Student: The target is VreA, a TonB-dependent transducer from Orrella dioscoreae: MPPGMHRYVLPRLRLHDALQQYSQITGRSVLYDARQVAGLYSAPVHGVLDPDEALRKLISLSGLSPHFSGADAFMLKARPQGSGELSPLVAQAFHAQVQSRVTQALCDEPALQDRTYHLTLLFTVGPDRRIEGLRVHAQGRPALEAPVHARLDGLPIGMTAPTDLPQPLTLQLSGRDARVRQECAP

The starting minibinder is: SKKDIVQLVLFFTNKKGEPLFVLFANIPKSKLKEVEKLIEKAKKEKDEKKKRKYFKKLFKILGGVGINLKDLNLDDIEIKDIDEIFKN

Predicted structure:
């Protein structure tokens, strides 16, 4: 493992809980406004990343940005454009919609029926509300990438991406995820 | 290695008890007693300048070196609690 890199396996969590785990993994201290974090959720973070990239991903849906006072400590503050609009809540709703539509689209894929897959999807939701620029990584099972790509390329999301949401998006999906079991149940 | 590190969670409120800030801090276990003393001094202190001085010392130990206390508005801050060692 490269120096300064860590392996992250962080699902979507209440942001308070995600920040605690991030702080434990990295050794970085974090100070934040309790009210700004209340009711927010983290974006999933999976893979071997440096701490800055991991943090950026973790808080990407929050409307907050980090302000460092040294290498080992930071504060969270509202981004200059996050002035009390419903943007963080809209971003969380959009992410949930994308995750739901993607999961549902994959339920009937024959190659995925054993529910042992781990997918990482990188894509943009375009102005026509469809997935574009899709890249698929199937951990340890590259043969899954083509059928997953065929199912998801151009998939309608049914919701306009918020203007201030950073794209492309990364979505991680495990066949053993409780969400997959719930959404794919007959 | 780093087996002597503890994580602290500090909850800051205003004097009315309303939530303000949360701090997750990773400190050497050997510093825990000094942290506890600084928290007790800050809780007892009524002079804002001395209280701010205790907060500066506390944040320096907790890895918050260079935090701009003016930006945090420490004039009406209390420390509600300190939890030693969080388990997931």

Tutor: Every structure and effect on binding here is a model's plausible guess, not a measurement.

Student: The first mutant carries L23H, F24W, G64A and F86M. Binder L23 rests on target L31, and binder F24 on target H16, L19, Q20, V30 and Y32, while binder G64 and F86 only graze the surface. Is it better, worse or equivalent?

Tutor: Predicted worse, so the start remains the running best. Binder H23 gains a hydrogen bond to the target's V30 backbone. Binder W24 gains one to target Y32 but leaves L19, and the other two make no lasting contact. Tryptophan may fit poorly, though four simultaneous mutations obscure the cause.

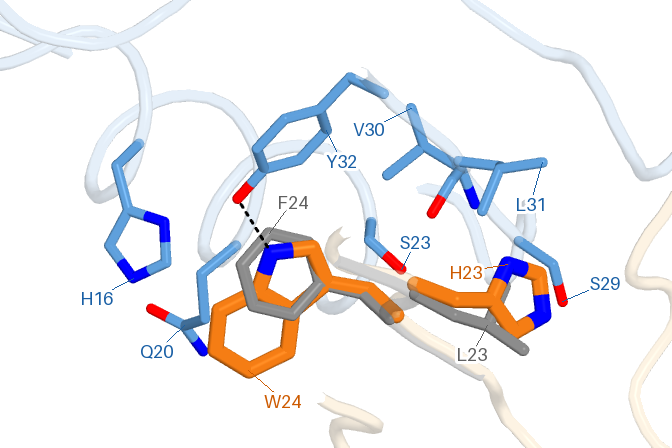
F24W and L23H near target H16, Q20, V30, L31 and Y32, with old side chains gray, new ones orange and target residues blue. Dashes in these pictures mark polar contacts in a single prediction; the text counts only contacts that most of the models share.

Student: Binder P19, in a loop, brushes target A34 and R35. Does P19I hurt binding?

Tutor: No, it is predicted to help, and this becomes the running best. The isoleucine settles against target A34, probably offering that methyl group more nonpolar surface than proline does.

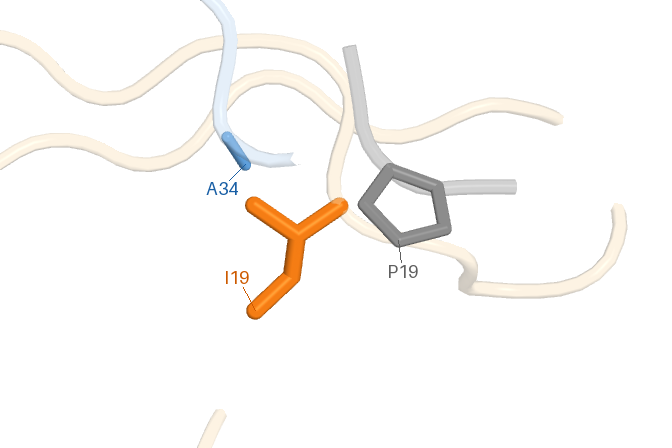
P19I beside target A34.

Student: In the binder's second strand, F21 touches target D33, and F24 lies against target L19, Q20, V30 and Y32. In its loops, G66 makes a backbone hydrogen bond to target S69, and F86 has no stable contact. What happens with F21L, F24Y, G66D and F86Y?

Tutor: Binding likely goes up, and all four carry forward. Binder Y24 adds hydrogen bonds to target Y32 and the H16 backbone, and binder L21 meets target L31. Binder D66 and Y86 make no lasting contact, while binder F59 and I67 gain packing against target L31 and M75, respectively. A hydroxyl that finds partners while its ring stays packed is a plausible cause, but no mutation is isolated.

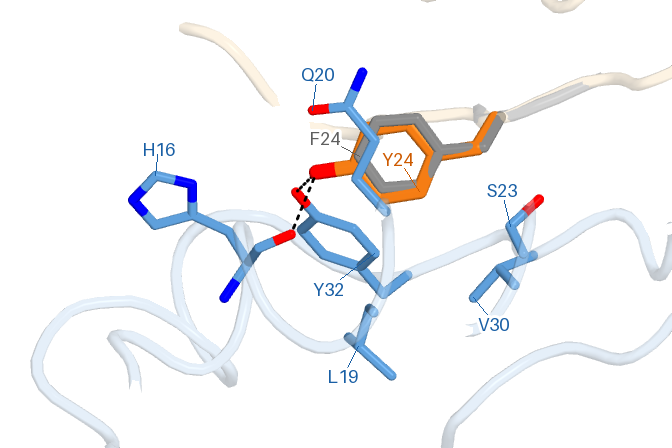
F24Y among target H16, L19, Q20 and Y32.

Student: Binder L72 sits in a loop with no settled target contact. Were the binder to carry L72Y, how would it fare?

Tutor: Likely on par with the running best, so it is not kept. The tyrosine only skims target D33 and M75, apparently too lightly to matter.

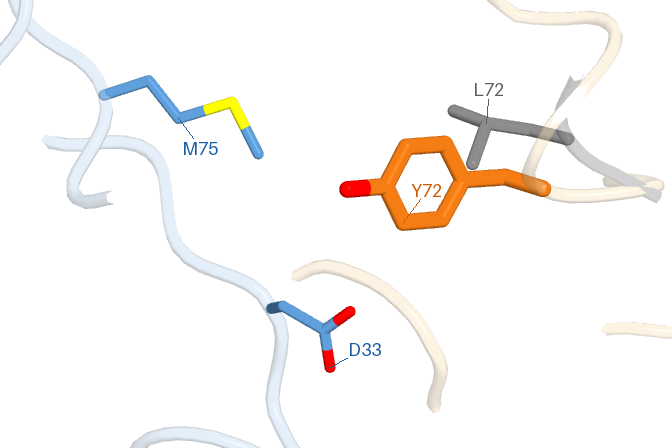
L72Y near target D33 and M75.

Student: In the second strand, binder L20 pairs backbones with target A34. Binder N26 hydrogen-bonds to target S23, G27, R28 and S29, mostly through their backbone. How should L20F with N26E rank?

Tutor: Far below the running best in the predictions, with no reliable bound arrangement. Asparagine's amide can donate hydrogen bonds to backbone carbonyls, whereas the longer, charged glutamate cannot. That may undo the network, although L20F could contribute.

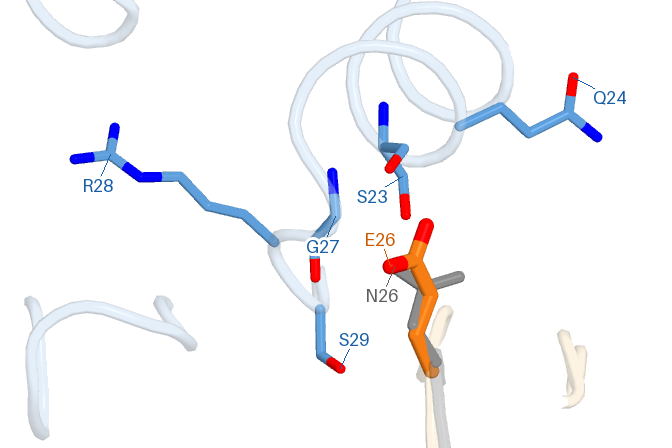
N26E laid onto the earlier design's pose, near target S23, G27, R28 and S29.

Student: Next to that same L20, binder L21 leans on target L31. Before I order L20I with L21R, does the pair hurt binding?

Tutor: Yes, predicted binding suffers greatly, and the mutant has no convincing placement. Arginine may bring charge into a nonpolar contact, and isoleucine's branch may crowd the pairing with target A34.

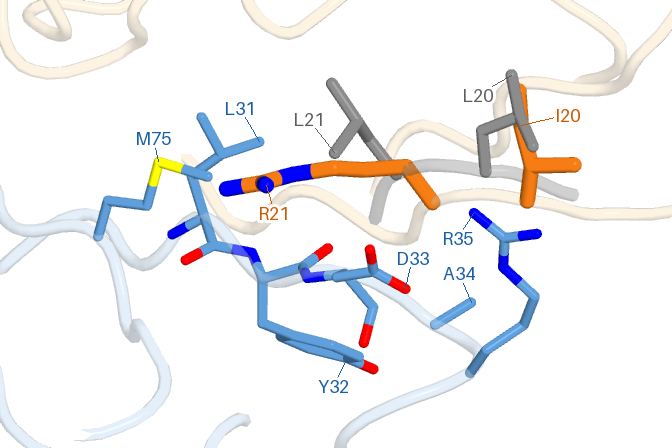
L21R and L20I laid onto the earlier design's pose, near target L31, D33 and A34.

Student: Evaluate L23H with L72Y, where binder L23 touches target L31 and binder L72 has no steady partner: better, worse or equivalent?

Tutor: Predicted better, and both join the running best. Binder H23 keeps the contact with target L31 and hydrogen-bonds to the V30 backbone. Binder Y72 now packs against target D33 and hydrogen-bonds to it, and binder V65 gains target A73 and F74. Since L72Y alone is neutral and L23H appears in an earlier losing mutant, the benefit may depend on the combination.

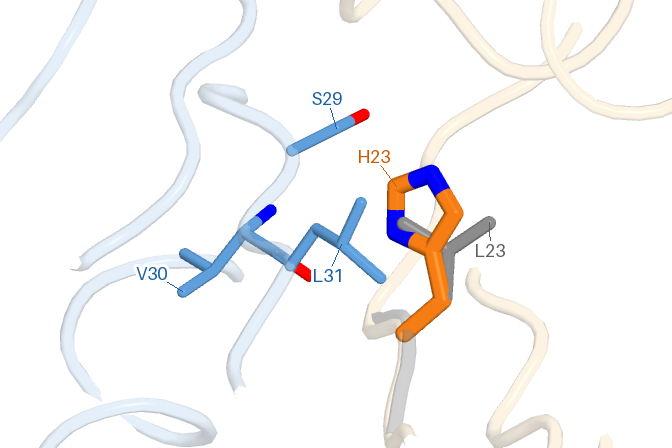
L23H beside target S29, V30 and L31.

Student: Binder N26 holds its hydrogen-bond network. Binder A25 beside it and L62 in the second helix graze target S29, and binder D66 grazes target S69. Do A25G, N26D, L62P and D66E together hurt binding?

Tutor: Yes, the expected loss is large, and no dependable complex emerges. Aspartate, like glutamate, lacks asparagine's side-chain donor, which fits both losses involving this position. But glycine can also loosen a strand, and proline can break a helix.

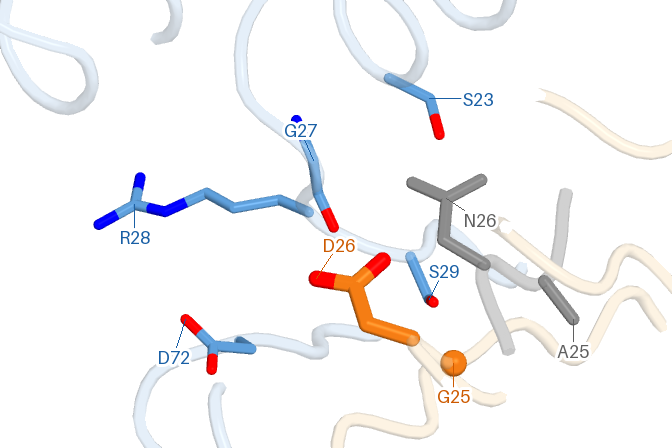
N26D and A25G laid onto the earlier design's pose, near target S23, G27, R28 and S29.

Student: Binder Y24 hydrogen-bonds to target H16 and Y32, and binder Y72 to target D33, while binder L21 and L62 make only glancing contacts. What happens with L21Q, Y24W, L62N and Y72K?

Tutor: Binding likely drops sharply, with no trustworthy arrangement to inspect. Losing both tyrosines' hydroxyls could explain it, as could making two leucines polar.

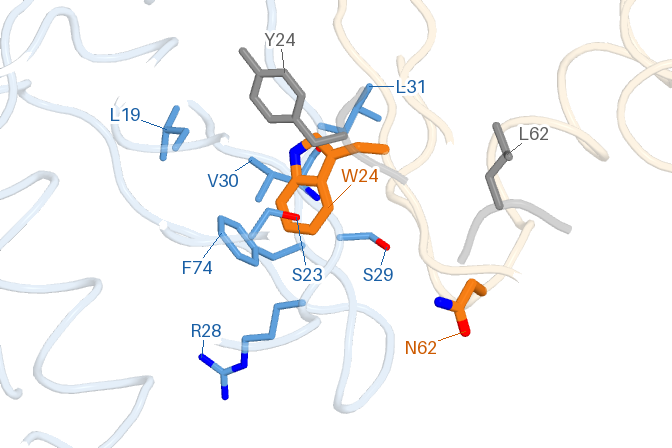
Y24W and L62N laid onto the earlier design's pose, near target L19, S23, S29 and V30.

Student: Binder V22, in the second strand, lies against target Y32 and pairs with its backbone. Were the binder to carry V22P, how would it fare?

Tutor: Likely far worse than the running best, and the model cannot place it with confidence. Proline has no backbone NH to donate and suits a strand poorly, so this single mutation probably disrupts the pairing between the two proteins.

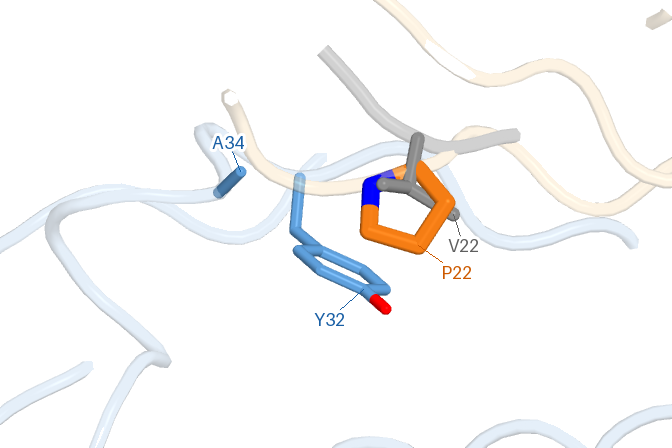
V22P laid onto the earlier design's pose, near target Y32 and A34.

Student: How should L20F, Y24W, L62Y and V65L rank together? Binder L20 pairs with target A34, binder Y24 bonds to target H16 and Y32, and binder L62 skims target S29. The binder's loop residue V65 covers target L31, A73, F74 and M75.

Tutor: Far below the running best, by prediction, and the binder shifts. Its F20 reaches target R35 and its Y62 backbone bonds to target S29. However, its W24 loses target H16 and L19, its L65 loses target M75, and its H23 loses the bond to target V30. The added bulk may displace the interface. Every mutant with W24 so far loses, though none tests it alone.

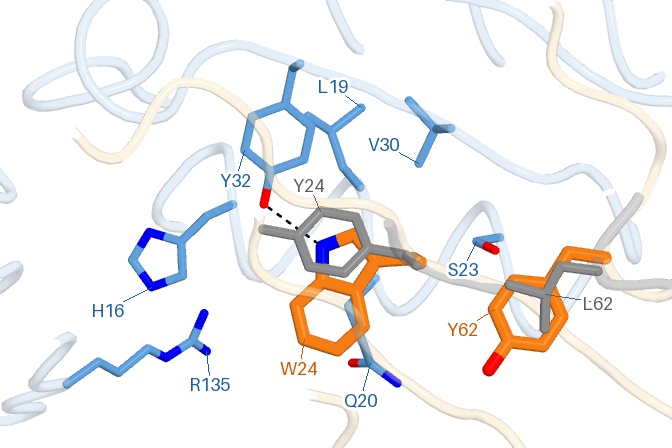
Y24W and L62Y, with the old binder laid onto the new pose, near target Q20, V30, Y32 and R135.

Student: Binder Y24 both packs and hydrogen-bonds between the target's helix and strand, while the binder's loop residue K87 brushes target T26 and G27. Before I order Y24L with K87N, does the pair hurt?

Tutor: Yes, modelled binding suffers. Binder L24 still packs against target L19, Q20, V30 and Y32, but the hydrogen bonds to H16 and Y32 disappear. Binder N87 has no lasting contact. This suggests that nonpolar filling alone does not replace tyrosine, though K87N may share the blame.

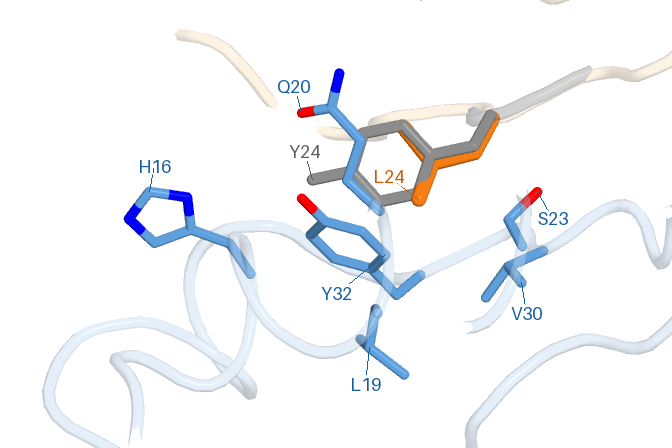
Y24L among target H16, L19, Q20, V30 and Y32.

Student: Binder I67, in a loop, rests on target L31 and M75. Evaluate I67V: better, worse or equivalent?

Tutor: Predicted equivalent, so the running best keeps isoleucine. Valine, one carbon smaller, only grazes target L31, suggesting that this part of the packing has some slack.

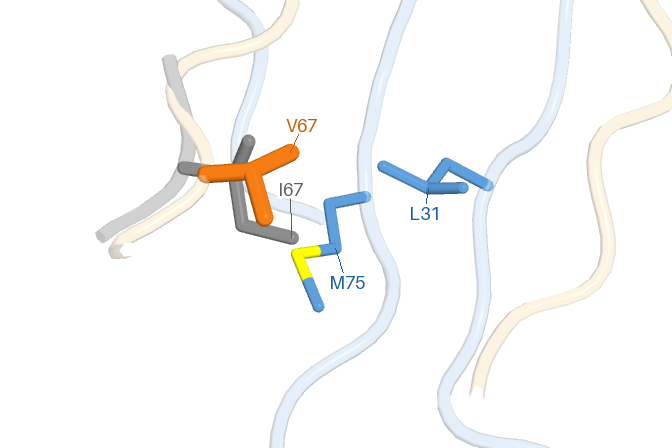
I67V near target L31 and M75.

Student: Binder V22 pairs and packs with target Y32, and binder K87 lightly touches target T26 and G27. Does V22A with K87Y hurt binding?

Tutor: Yes, it is expected to. Binder A22 keeps both kinds of contact, and binder Y87 adds packing and a hydrogen bond with target G27, so the contacts do not explain the loss. Alanine's smaller surface and weaker preference for strands might.

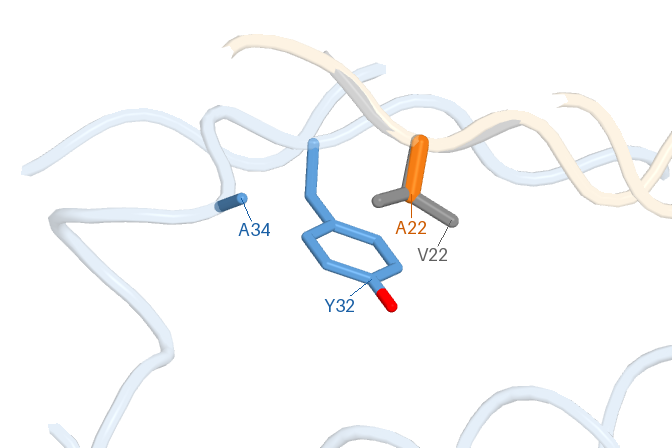
V22A near target Y32 and A34.

Student: Binder I19 now only brushes target A34, and binder Y72 bonds to target D33. What happens with I19M and Y72F?

Tutor: Binding likely goes down. Binder M19 reaches target D33, but binder F72 loses steady contact. The missing hydroxyl may be what holds that ring against the aspartate, although the methionine's effect cannot be separated out.

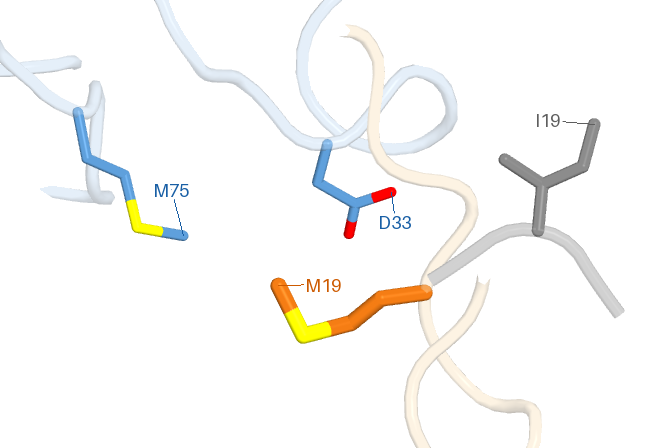
I19M, with the old binder laid onto the new pose, near target D33 and M75.

Student: Binder V9, in the first strand, grazes target Q20. The binder's loop residues I19, D66 and K87 lightly touch target A34, S69 and the T26–G27 pair, respectively. How should V9Q, I19R, D66Y and K87H rank together?

Tutor: Far below the running best in predicted binding, without a credible bound position. Such faint contacts explain little. Perhaps replacing nonpolar valine and isoleucine with polar side chains unsettles the binder's own fold.

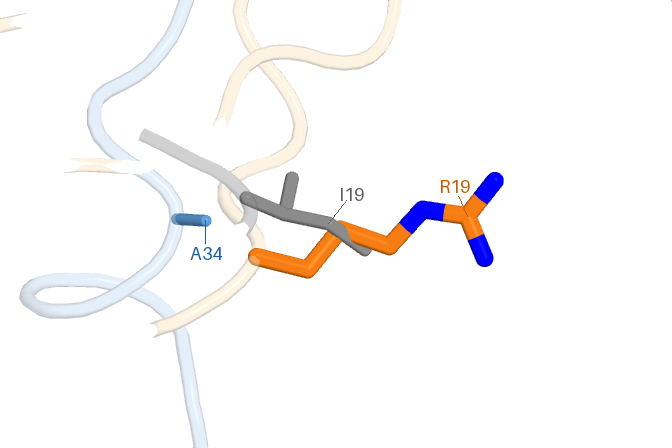
I19R laid onto the earlier design's pose, near target A34.

Student: Which design is best overall?

Tutor: The one carrying P19I, F21L, L23H, F24Y, G66D, L72Y and F86Y. It has a confidently modelled interface and is predicted to bind far better than the start: SKKDIVQLVLFFTNKKGEILLVHYANIPKSKLKEVEKLIEKAKKEKDEKKKRKYFKKLFKILGGVDINLKDYNLDDIEIKDIDEIYKN

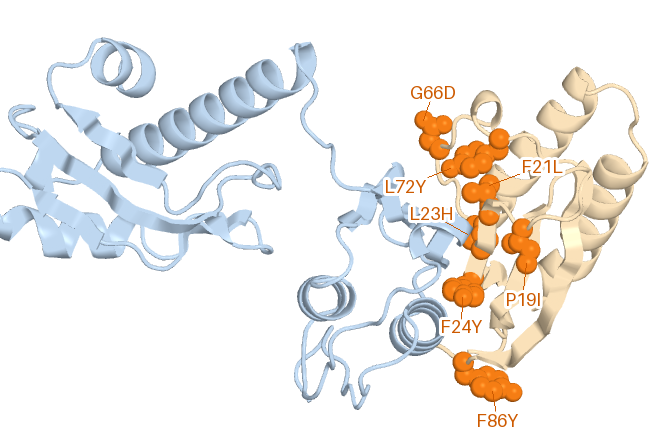
The final complex, with the target pale blue, the binder pale orange and side chains that differ from the start as orange spheres.

Student: What does this target want from a binder?

Tutor: The predictions favor a strand that pairs with the target's own, joining the backbones of binder L20, V22 and Y24 to target A34, Y32 and V30. Along it, they favor valine at 22, a histidine at 23 that reaches the target backbone, and a tyrosine at 24 that both packs and hydrogen-bonds. At 26 they favor asparagine, whose neutral amide suits the backbone around target S23, G27 and R28.

Around that strand, binder Q7 hydrogen-bonds to target Q20, S23 and Q24, the backbone of binder G64 to target S69, and binder Y72 to target D33. Nonpolar binder F59, V65 and I67 cover the patch around target L31, with valine tolerated at 67. Isoleucine is preferred over proline at binder position 19.

The clearest thing to avoid is proline in the middle of the pairing strand. With less certainty, because those mutations come in groups, the predictions also disfavor an acid at binder position 26, tryptophan or leucine at 24, alanine at 22, a polar or charged residue at 21, and phenylalanine or lysine in place of Y72.